# Mutating a nanobody against a bacterial cupin

A tryptophan on a strand of the target, a bacterial cupin domain-containing protein, lies in the site addressed by this 122-residue nanobody. All structures and binding effects described here are computed, and none has been measured.

Target sequence: MEKHNLKHLGDGIVESWKSFNISQVNSNNVRFRVMENVTASWHSHSTSDELFYVISGTVHIDTEDGTHTLSANELLIVPAKTKHRARVEGKATLLVIDKIE

Starting nanobody: QVQLQESGGGLVQAGGSLRLSCAVSGSLSSSSSLDWYRQAPGKQRELVASLFDRDGAIYADSVKGRFTITRDNAKNTVYLQMNSLKPEDTAVYYCHAGDGSLRLGRRGARYWGQGTQVTVSS

Co-folded model of the target and the binder:
Amino acid sequence: MEKHNLKHLGDGIVESWKSFNISQVNSNNVRFRVMENVTASWHSHSTSDELFYVISGTVHIDTEDGTHTLSANELLIVPAKTKHRARVEGKATLLVIDKIE
Amino acid sequence: QVQLQESGGGLVQAGGSLRLSCAVSGSLSSSSSLDWYRQAPGKQRELVASLFDRDGAIYADSVKGRFTITRDNAKNTVYLQMNSLKPEDTAVYYCHAGDGSLRLGRRGARYWGQGTQVTVSS
Repeated sequence: MEKHNLKHLGDGIVESWKSFNISQVNSNNVRFRVMENVTASWHSHSTSDELFYVISGTVHIDTEDGTHTLSANELLIVPAKTKHRARVEGKATLLVIDKIE
Repeated sequence: QVQLQESGGGLVQAGGSLRLSCAVSGSLSSSSSLDWYRQAPGKQRELVASLFDRDGAIYADSVKGRFTITRDNAKNTVYLQMNSLKPEDTAVYYCHAGDGSLRLGRRGARYWGQGTQVTVSS
């Protein structure tokens, strides 16, 4: 097993959109993501939930019913079948946990 | 070793559509991205669209609303649907895969296809 420092995991990453698989927990991926001035496309997951946890910066999760704005140390679980997109102005780092397919 | 093979390029009139395909052979980790880049003559290669499985996609501003990246996991193939093509979309289009596993370091392994020419005439 290996400890990960989330504050420093993104050090040296220059890409404005990057995702890494840190590890798996049971049947779920634990991914680290960097986003800078990007908006992901609208999408949904038919059978699985998705967790967004913000490490640094601000992430907007847009849904059909409104926008959830997450700051550092906040998380949102997007249930299956919920149309959503992640949007970032500036730079943010986050964990994304979703089902292994 | 991972190999990427693009197809679907060609000559099309402005306003037309093309669909590019990229067949992936070999194994990529679950943290891999599949991307399309393009390079016009005399310009630097630029990101067009990027897809991480299940994470949605991002697009260059110049193609938003016109291009769509999708993946068929069963066929291990990524597609780029290009609608409302403009002469400025003329370029060689490259499929790219980035294996972002932390075991491979922050850069990870990177794989490029040979490219397919898209030419949009006015």

Numbering runs sequentially along each chain, without an antibody scheme. Initially, the binder's CDR2 loop lies against that tryptophan, target W17, while CDR1 and CDR3 reach target F20. Each mutant is built on the current lead and compared with it.

## S101W

Problem. Binder S101, in CDR3, has no stable contact with the target. Would S101W be predicted to mature affinity?

Solution. Yes, predicted affinity rises greatly, and this mutant becomes the current lead. W101 lies across target N21, S23 and Q24, probably covering strand surface that serine cannot reach. The pose also shifts: CDR1 loses contacts, while binder L47 meets target W17, binder I58 meets target A40, and binder Y59 pairs backbones with target T39.

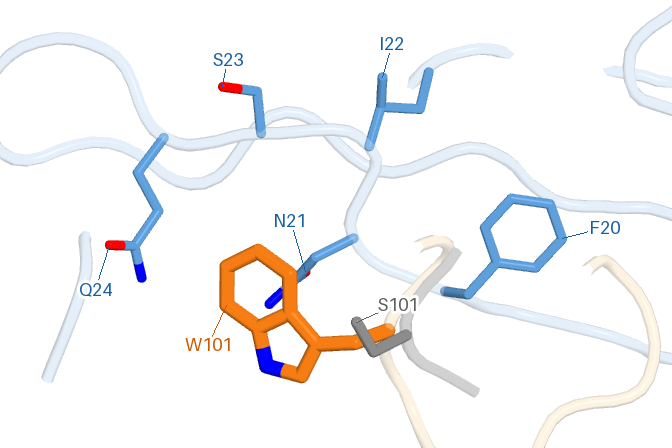
S101W beside target N21, S23 and Q24, with the old side chain gray, the new one orange and target residues blue. In every panel, a dashed line is a polar contact in that particular model; only those that persist from model to model count as bonds in the text.

## S50V, R54L and R106K

Problem. Binder S50 hydrogen-bonds to target W17, R54 grazes target E101, and R106 bonds to the target backbone at H8, L9 and D11. Is the binder predicted to be worse after S50V, R54L and R106K?

Solution. Yes, it is predicted to bind worse, so the current lead stays. V50 touches target W17 without a hydrogen bond, and L54 and K106 find no lasting partners. Binder Y59 and D61 also lose their backbone pairing with target T39 and N37. The lost bonds may explain the decline, but no mutation is isolated.

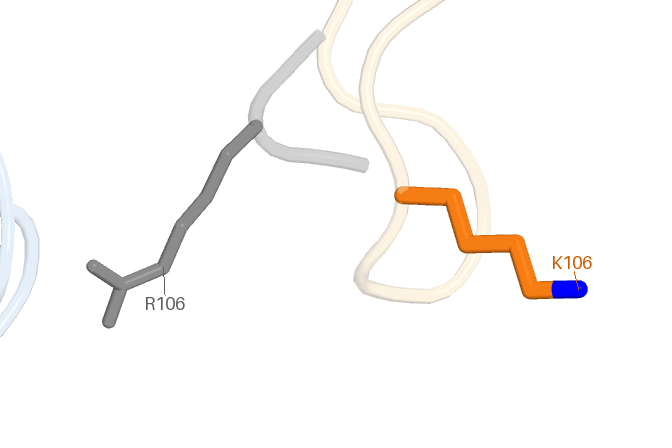
R106K, with the old binder laid onto the new pose and no target residue near enough to draw.

## R107L

Problem. Binder R107, in CDR3, forms a salt bridge with target E15. How would you characterise the predicted effect of R107L on binding?

Solution. Favourable: predicted binding improves, and R107L is carried forward. Leucine settles against target K18 and F20. An exposed salt bridge is often worth little, so nonpolar contact, with one less positive charge near that lysine, plausibly repays the loss.

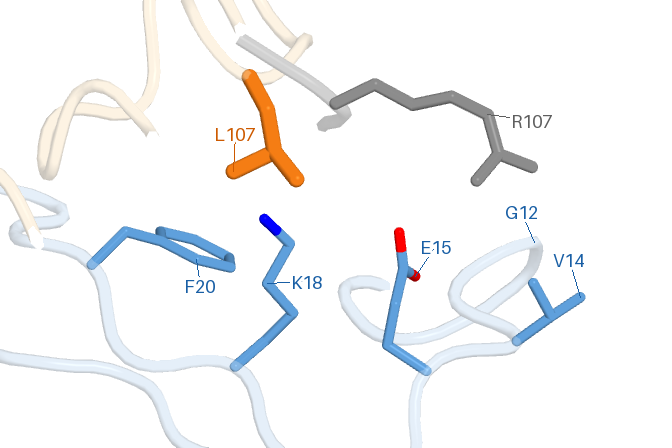
R107L with target E15, K18 and F20.

## L104G

Problem. Binder L104, in CDR3, has no regular partner on the target. In short, what is the expected effect of L104G on binding?

Solution. It is expected to have essentially no effect, and the current lead keeps leucine. G104 only brushes target E2, suggesting that the side chain contributes little here.

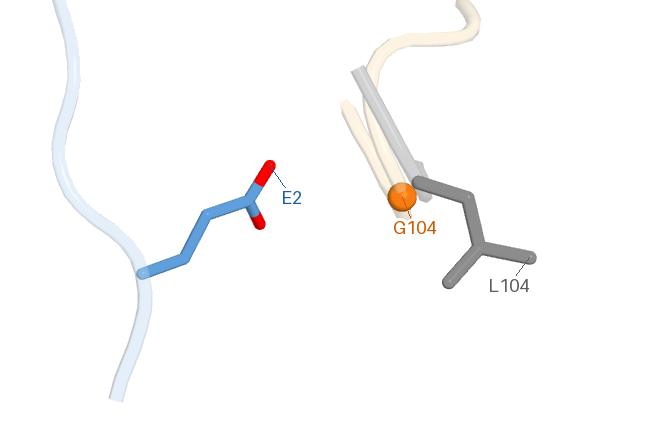
L104G near target E2.

## S31D and D55E

Problem. Binder S31, in CDR1, skims target N21, while D55, in CDR2, rests against target H43 and makes a backbone hydrogen bond with it. What do S31D and D55E do to the predicted strength of the complex?

Solution. They strengthen the modelled complex, and both enter the current lead. D31 still only skims target N21, and E55 sits loosely by target S41, H43, S44 and H45. These contacts do not explain the gain.

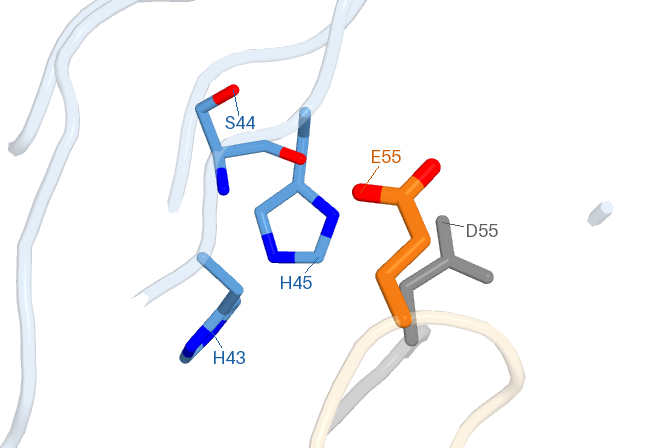
D55E beside target H43, S44 and H45.

## W101F

Problem. Binder W101 covers target N21, S23 and Q24. Would W101F count as affinity-maturing in the prediction?

Solution. No, it erodes predicted affinity, and tryptophan stays. Phenylalanine reaches target N21 and Q24 but misses S23. Being aromatic is apparently not enough, and the breadth of tryptophan's double ring seems to matter.

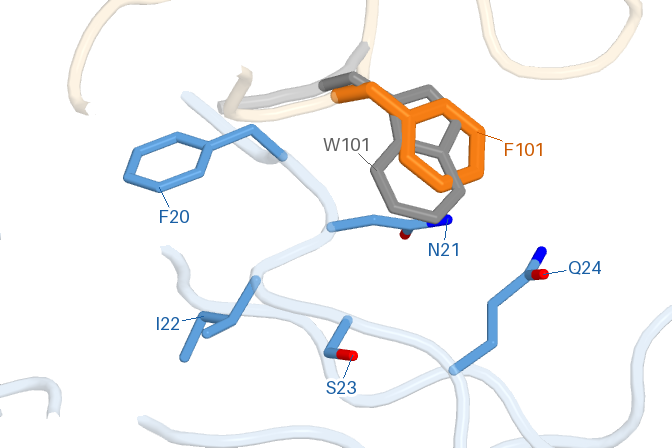
W101F against target N21, S23 and Q24.

## I58K

Problem. Binder I58, in CDR2, nestles among target W17, V38 and A40. Is the I58K mutant expected to bind worse than the current lead?

Solution. Yes, it is expected to bind far worse and is discarded. The prediction yields no reliable placement, so new contacts cannot be read. Lysine probably puts a charge into a nonpolar patch, where nothing compensates for the water it must shed.

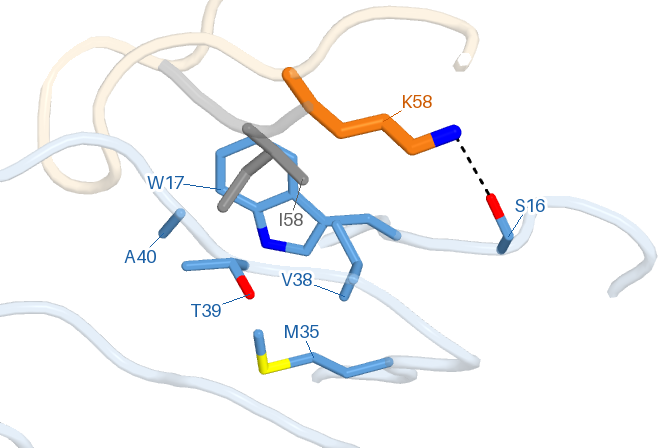
I58K among target W17, V38 and A40.

## I58E, Y59L and L107M

Problem. Binder I58 contacts target W17, V38 and A40, Y59 pairs backbones with target T39, and L107 touches target F20. How do I58E, Y59L and L107M affect predicted binding?

Solution. Very unfavourably: predicted binding suffers greatly, and none is kept. Again the binder's placement is uncertain. Given the lysine result, a charge at position 58 is the natural suspect, although the other mutations may contribute.

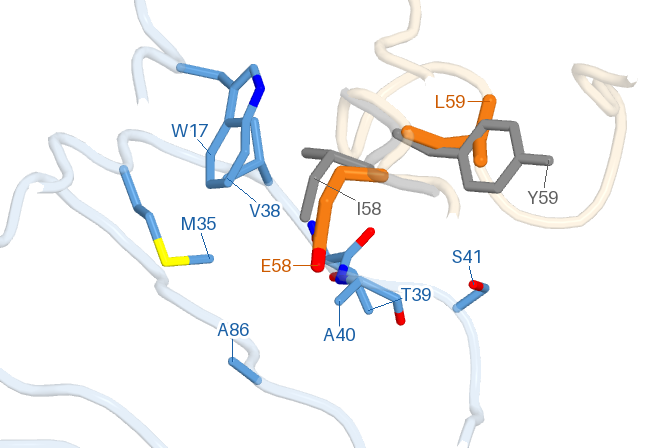
I58E and Y59L near target W17, V38, T39 and A40, with the mutant laid onto the earlier design's pose.

## S50Y and L102Y

Problem. Binder S50 touches and hydrogen-bonds to target W17. L102, in CDR3, contacts target F20 and I22 and pairs backbones with N21. What effect on binding is expected from S50Y and L102Y?

Solution. They are expected to diminish binding greatly, so the current lead stands. Y102 retains its pairing and touches target L9 and F20. Y50 contacts target W17 without the hydrogen bond, while binder L47 leaves W17 and binder Y59 and D61 lose their backbone pairing. Bulk at position 50 may pry this region apart, though neither tyrosine is tested alone.

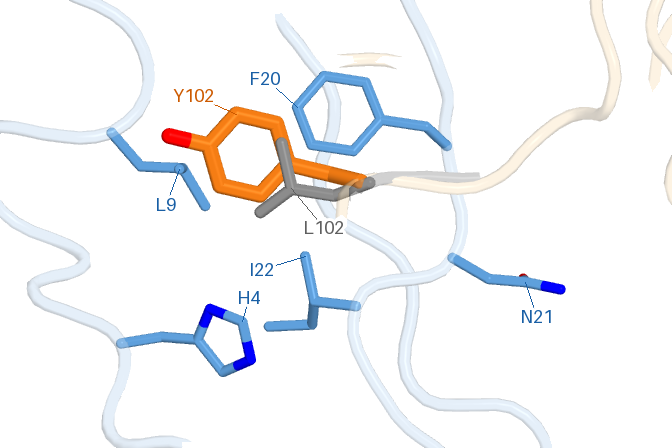
L102Y beside target L9, F20, N21 and I22.

## E55Y

Problem. Binder E55 makes only glancing contact with target S41, H43, S44 and H45. What does E55Y do to the modelled strength of the complex?

Solution. Nothing notable is predicted, and glutamate stays. Tyrosine leans on target H43 and H45 and hydrogen-bonds to target E101. Added contacts need not help, perhaps because these polar groups are equally well served by water.

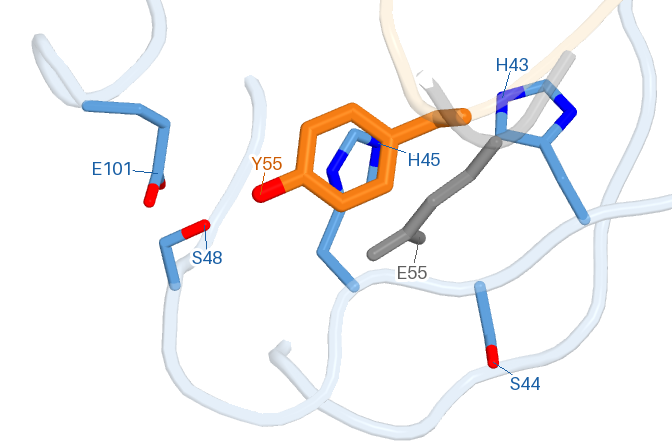
E55Y with target H43, H45 and E101.

## G98Q and L102F

Problem. In CDR3, binder G98 has no consistent target contact, while L102 touches target F20 and I22 and pairs backbones with N21. Would G98Q and L102F be predicted to mature affinity?

Solution. Yes, predicted affinity improves, and both join the current lead. Q98 hydrogen-bonds to target K18. F102 keeps the pairing and trades target I22 for H4 and L9, while staying against F20. Either the new bond or the ring's fit in this largely nonpolar patch could account for the gain.

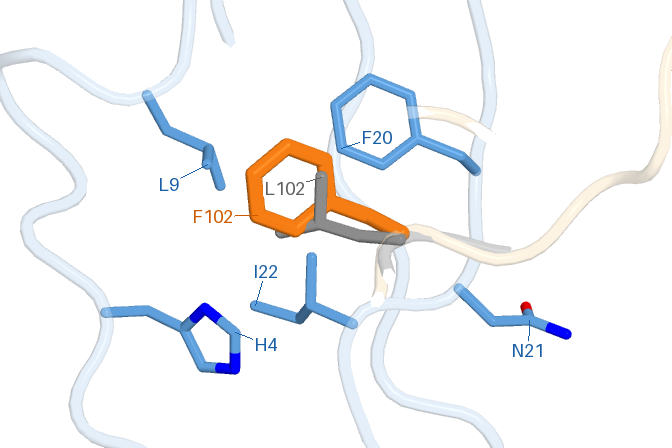
L102F among target H4, L9, F20, N21 and I22.

## W101T

Problem. Binder W101 still spans target N21, S23 and Q24. Is the binder predicted to be worse after W101T?

Solution. Yes, predicted binding is worse, and tryptophan is retained. Threonine makes no lasting contact, and neighbouring binder F102 loses its backbone pairing with target N21. Together with the serine and phenylalanine results, this suggests that the position needs a large, flat side chain.

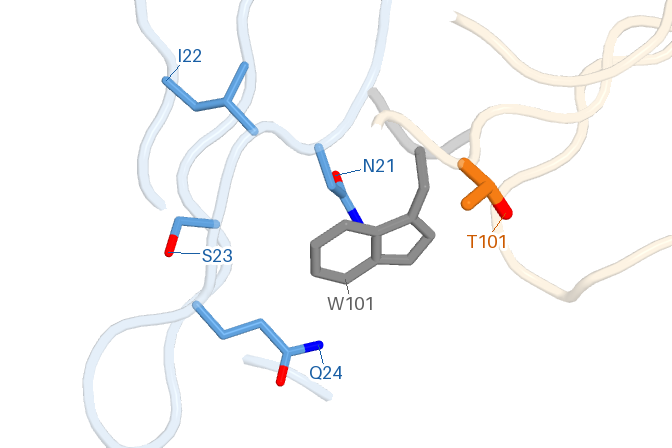
W101T by target N21, S23 and Q24.

## S50D and G100L

Problem. Binder S50 hydrogen-bonds to target W17, and G100, in CDR3, pairs backbones with target N21. How would you describe the predicted effect of S50D and G100L?

Solution. Strongly unfavourable: predicted binding falls sharply, and both are dropped. Each position keeps its bonding, and L100 adds contact with target F20. However, binder Y59 loses its pairing with target T39, as in the other position 50 mutants. Serine's small, neutral form may matter as much as its bond, but crowding by leucine could also be responsible.

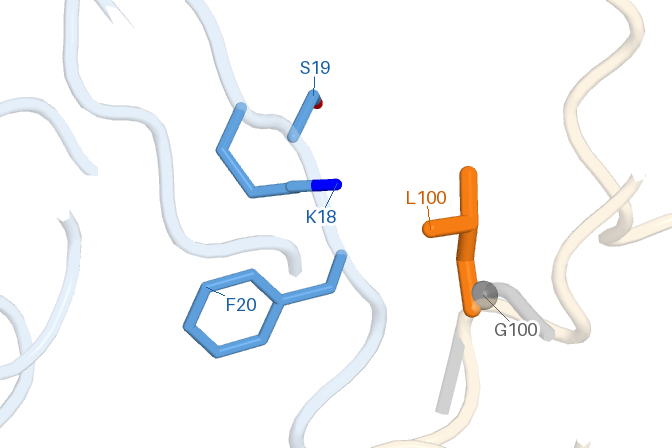
G100L beside target K18, S19 and F20.

## G100D and G105R

Problem. Binder G100 pairs with the backbone of target N21, and G105 makes a backbone hydrogen bond with target E2. Briefly, what are G100D and G105R expected to do to binding?

Solution. They are expected to diminish it, leaving the current lead unchanged. D100 keeps its pairing and meets target S19 and F20. R105 only grazes target E2, and binder L104 also loses its backbone bond there. Glycine may allow a close approach or a turn that larger residues hinder, though the two effects cannot be separated.

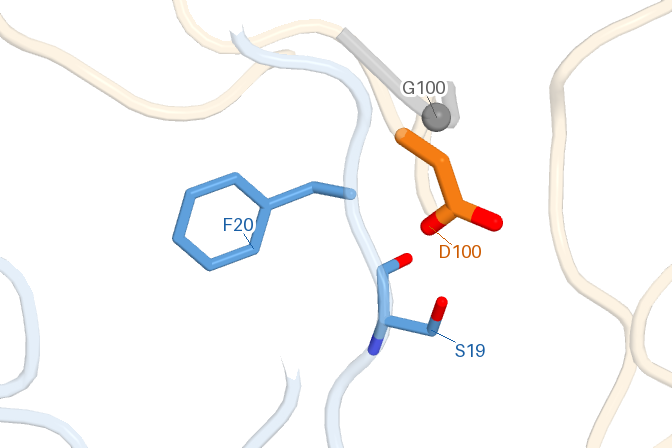
G100D next to target S19 and F20.

## G56F

Problem. Binder G56, in CDR2, lightly touches target S41 and H43. How does G56F change the predicted strength of the complex?

Solution. The predicted strength hardly changes, so the current lead remains. The ring contacts target W17, A40 and H43, while binder F52 moves from target R33 to S19 and R31. That rearrangement may offset the added contact.

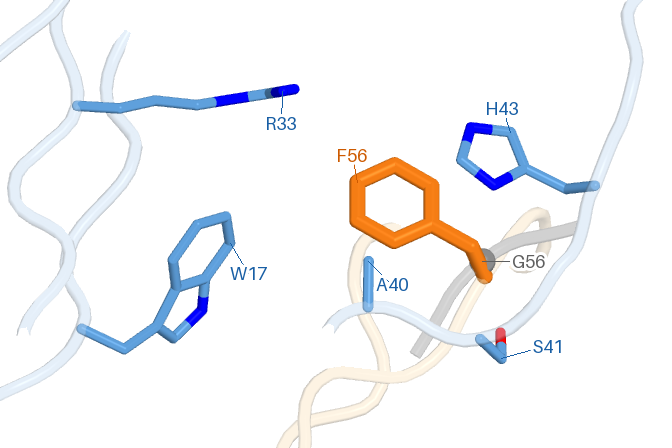
G56F with target W17, R33, A40 and H43.

## F52Y and A57T

Problem. In CDR2, binder F52 rests on target W17 and R33, and A57 bonds through its backbone to target S41. Would F52Y and A57T be expected to mature affinity?

Solution. No, predicted affinity stays about flat, and neither is adopted. Y52 keeps target W17 but leaves R33, and T57 preserves the pairing with target S41. Backbone bonds can survive a side-chain swap, which may explain the tolerance.

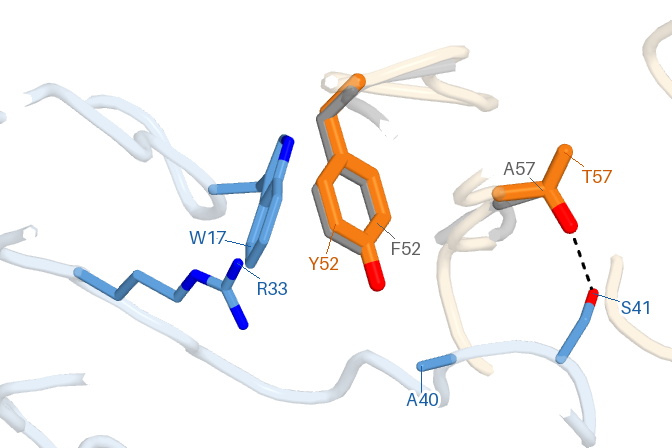
F52Y and A57T near target W17, R33, A40 and S41.

## F52P, E55D and G56F

Problem. Binder F52 contacts target W17 and R33, E55 hovers by target S41 and H43 to H45, and G56 brushes target S41 and H43. Is predicted binding worse after F52P, E55D and G56F?

Solution. No, it is predicted to be better, and this mutant becomes the current lead. P52 stays on target W17, the restored D55 grazes target H43, and F56 lies against target A40 and H43. Binder D53 gains a salt bridge with target R31, and binder R54 gains one with target D98, despite nearing the like charge of R31. Since G56F alone is neutral, proline may reshape the loop to suit it, but the credit belongs to the combination.

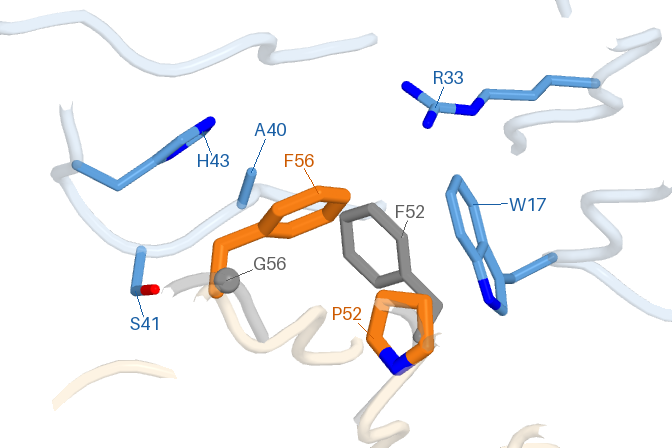
F52P and G56F with target W17, R33, A40 and H43.

## What the predictions favor

That last mutant is the best overall, carrying S31D, F52P, G56F, G98Q, S101W, L102F and R107L. Its interface is modelled with confidence, and its predicted binding is far better than the starting design's.

Final nanobody: QVQLQESGGGLVQAGGSLRLSCAVSGSLSSDSSLDWYRQAPGKQRELVASLPDRDFAIYADSVKGRFTITRDNAKNTVYLQMNSLKPEDTAVYYCHAQDGWFRLGRLGARYWGQGTQVTVSS

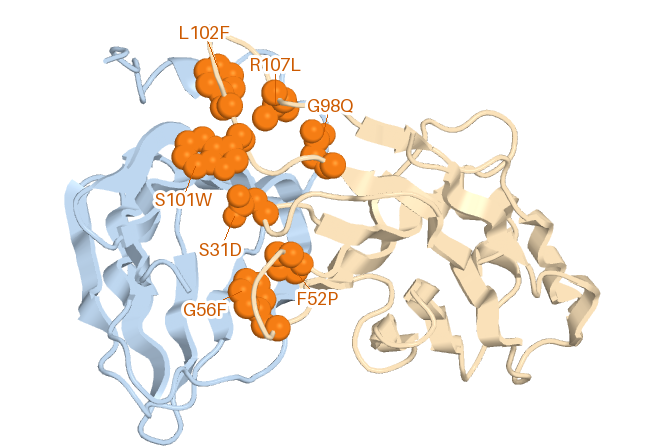
The final complex, with the target pale blue, the binder pale orange and side chains that differ from the start as orange spheres.

The predictions favor a binder that holds two regions. Around target W17, V38 and A40, they favor nonpolar isoleucine at binder position 58 and probably small, neutral serine at 50, with positions 57, 59 and 61 pairing backbones with target S41, T39 and N37. Proline at 52 and phenylalanine at 56 are supported only within their combination.

Around target F20 to Q24, the clearest preferences are broad tryptophan at binder position 101 and nonpolar leucine at 107. Phenylalanine at 102 and hydrogen-bonding glutamine at 98 are favored as a pair, with positions 100 and 102 pairing backbones with target N21.

The predictions argue against a charge at binder position 58 or a smaller side chain at 101. Less certainly, they discourage replacing serine 50 or glycine 100, since each of those mutations comes with others.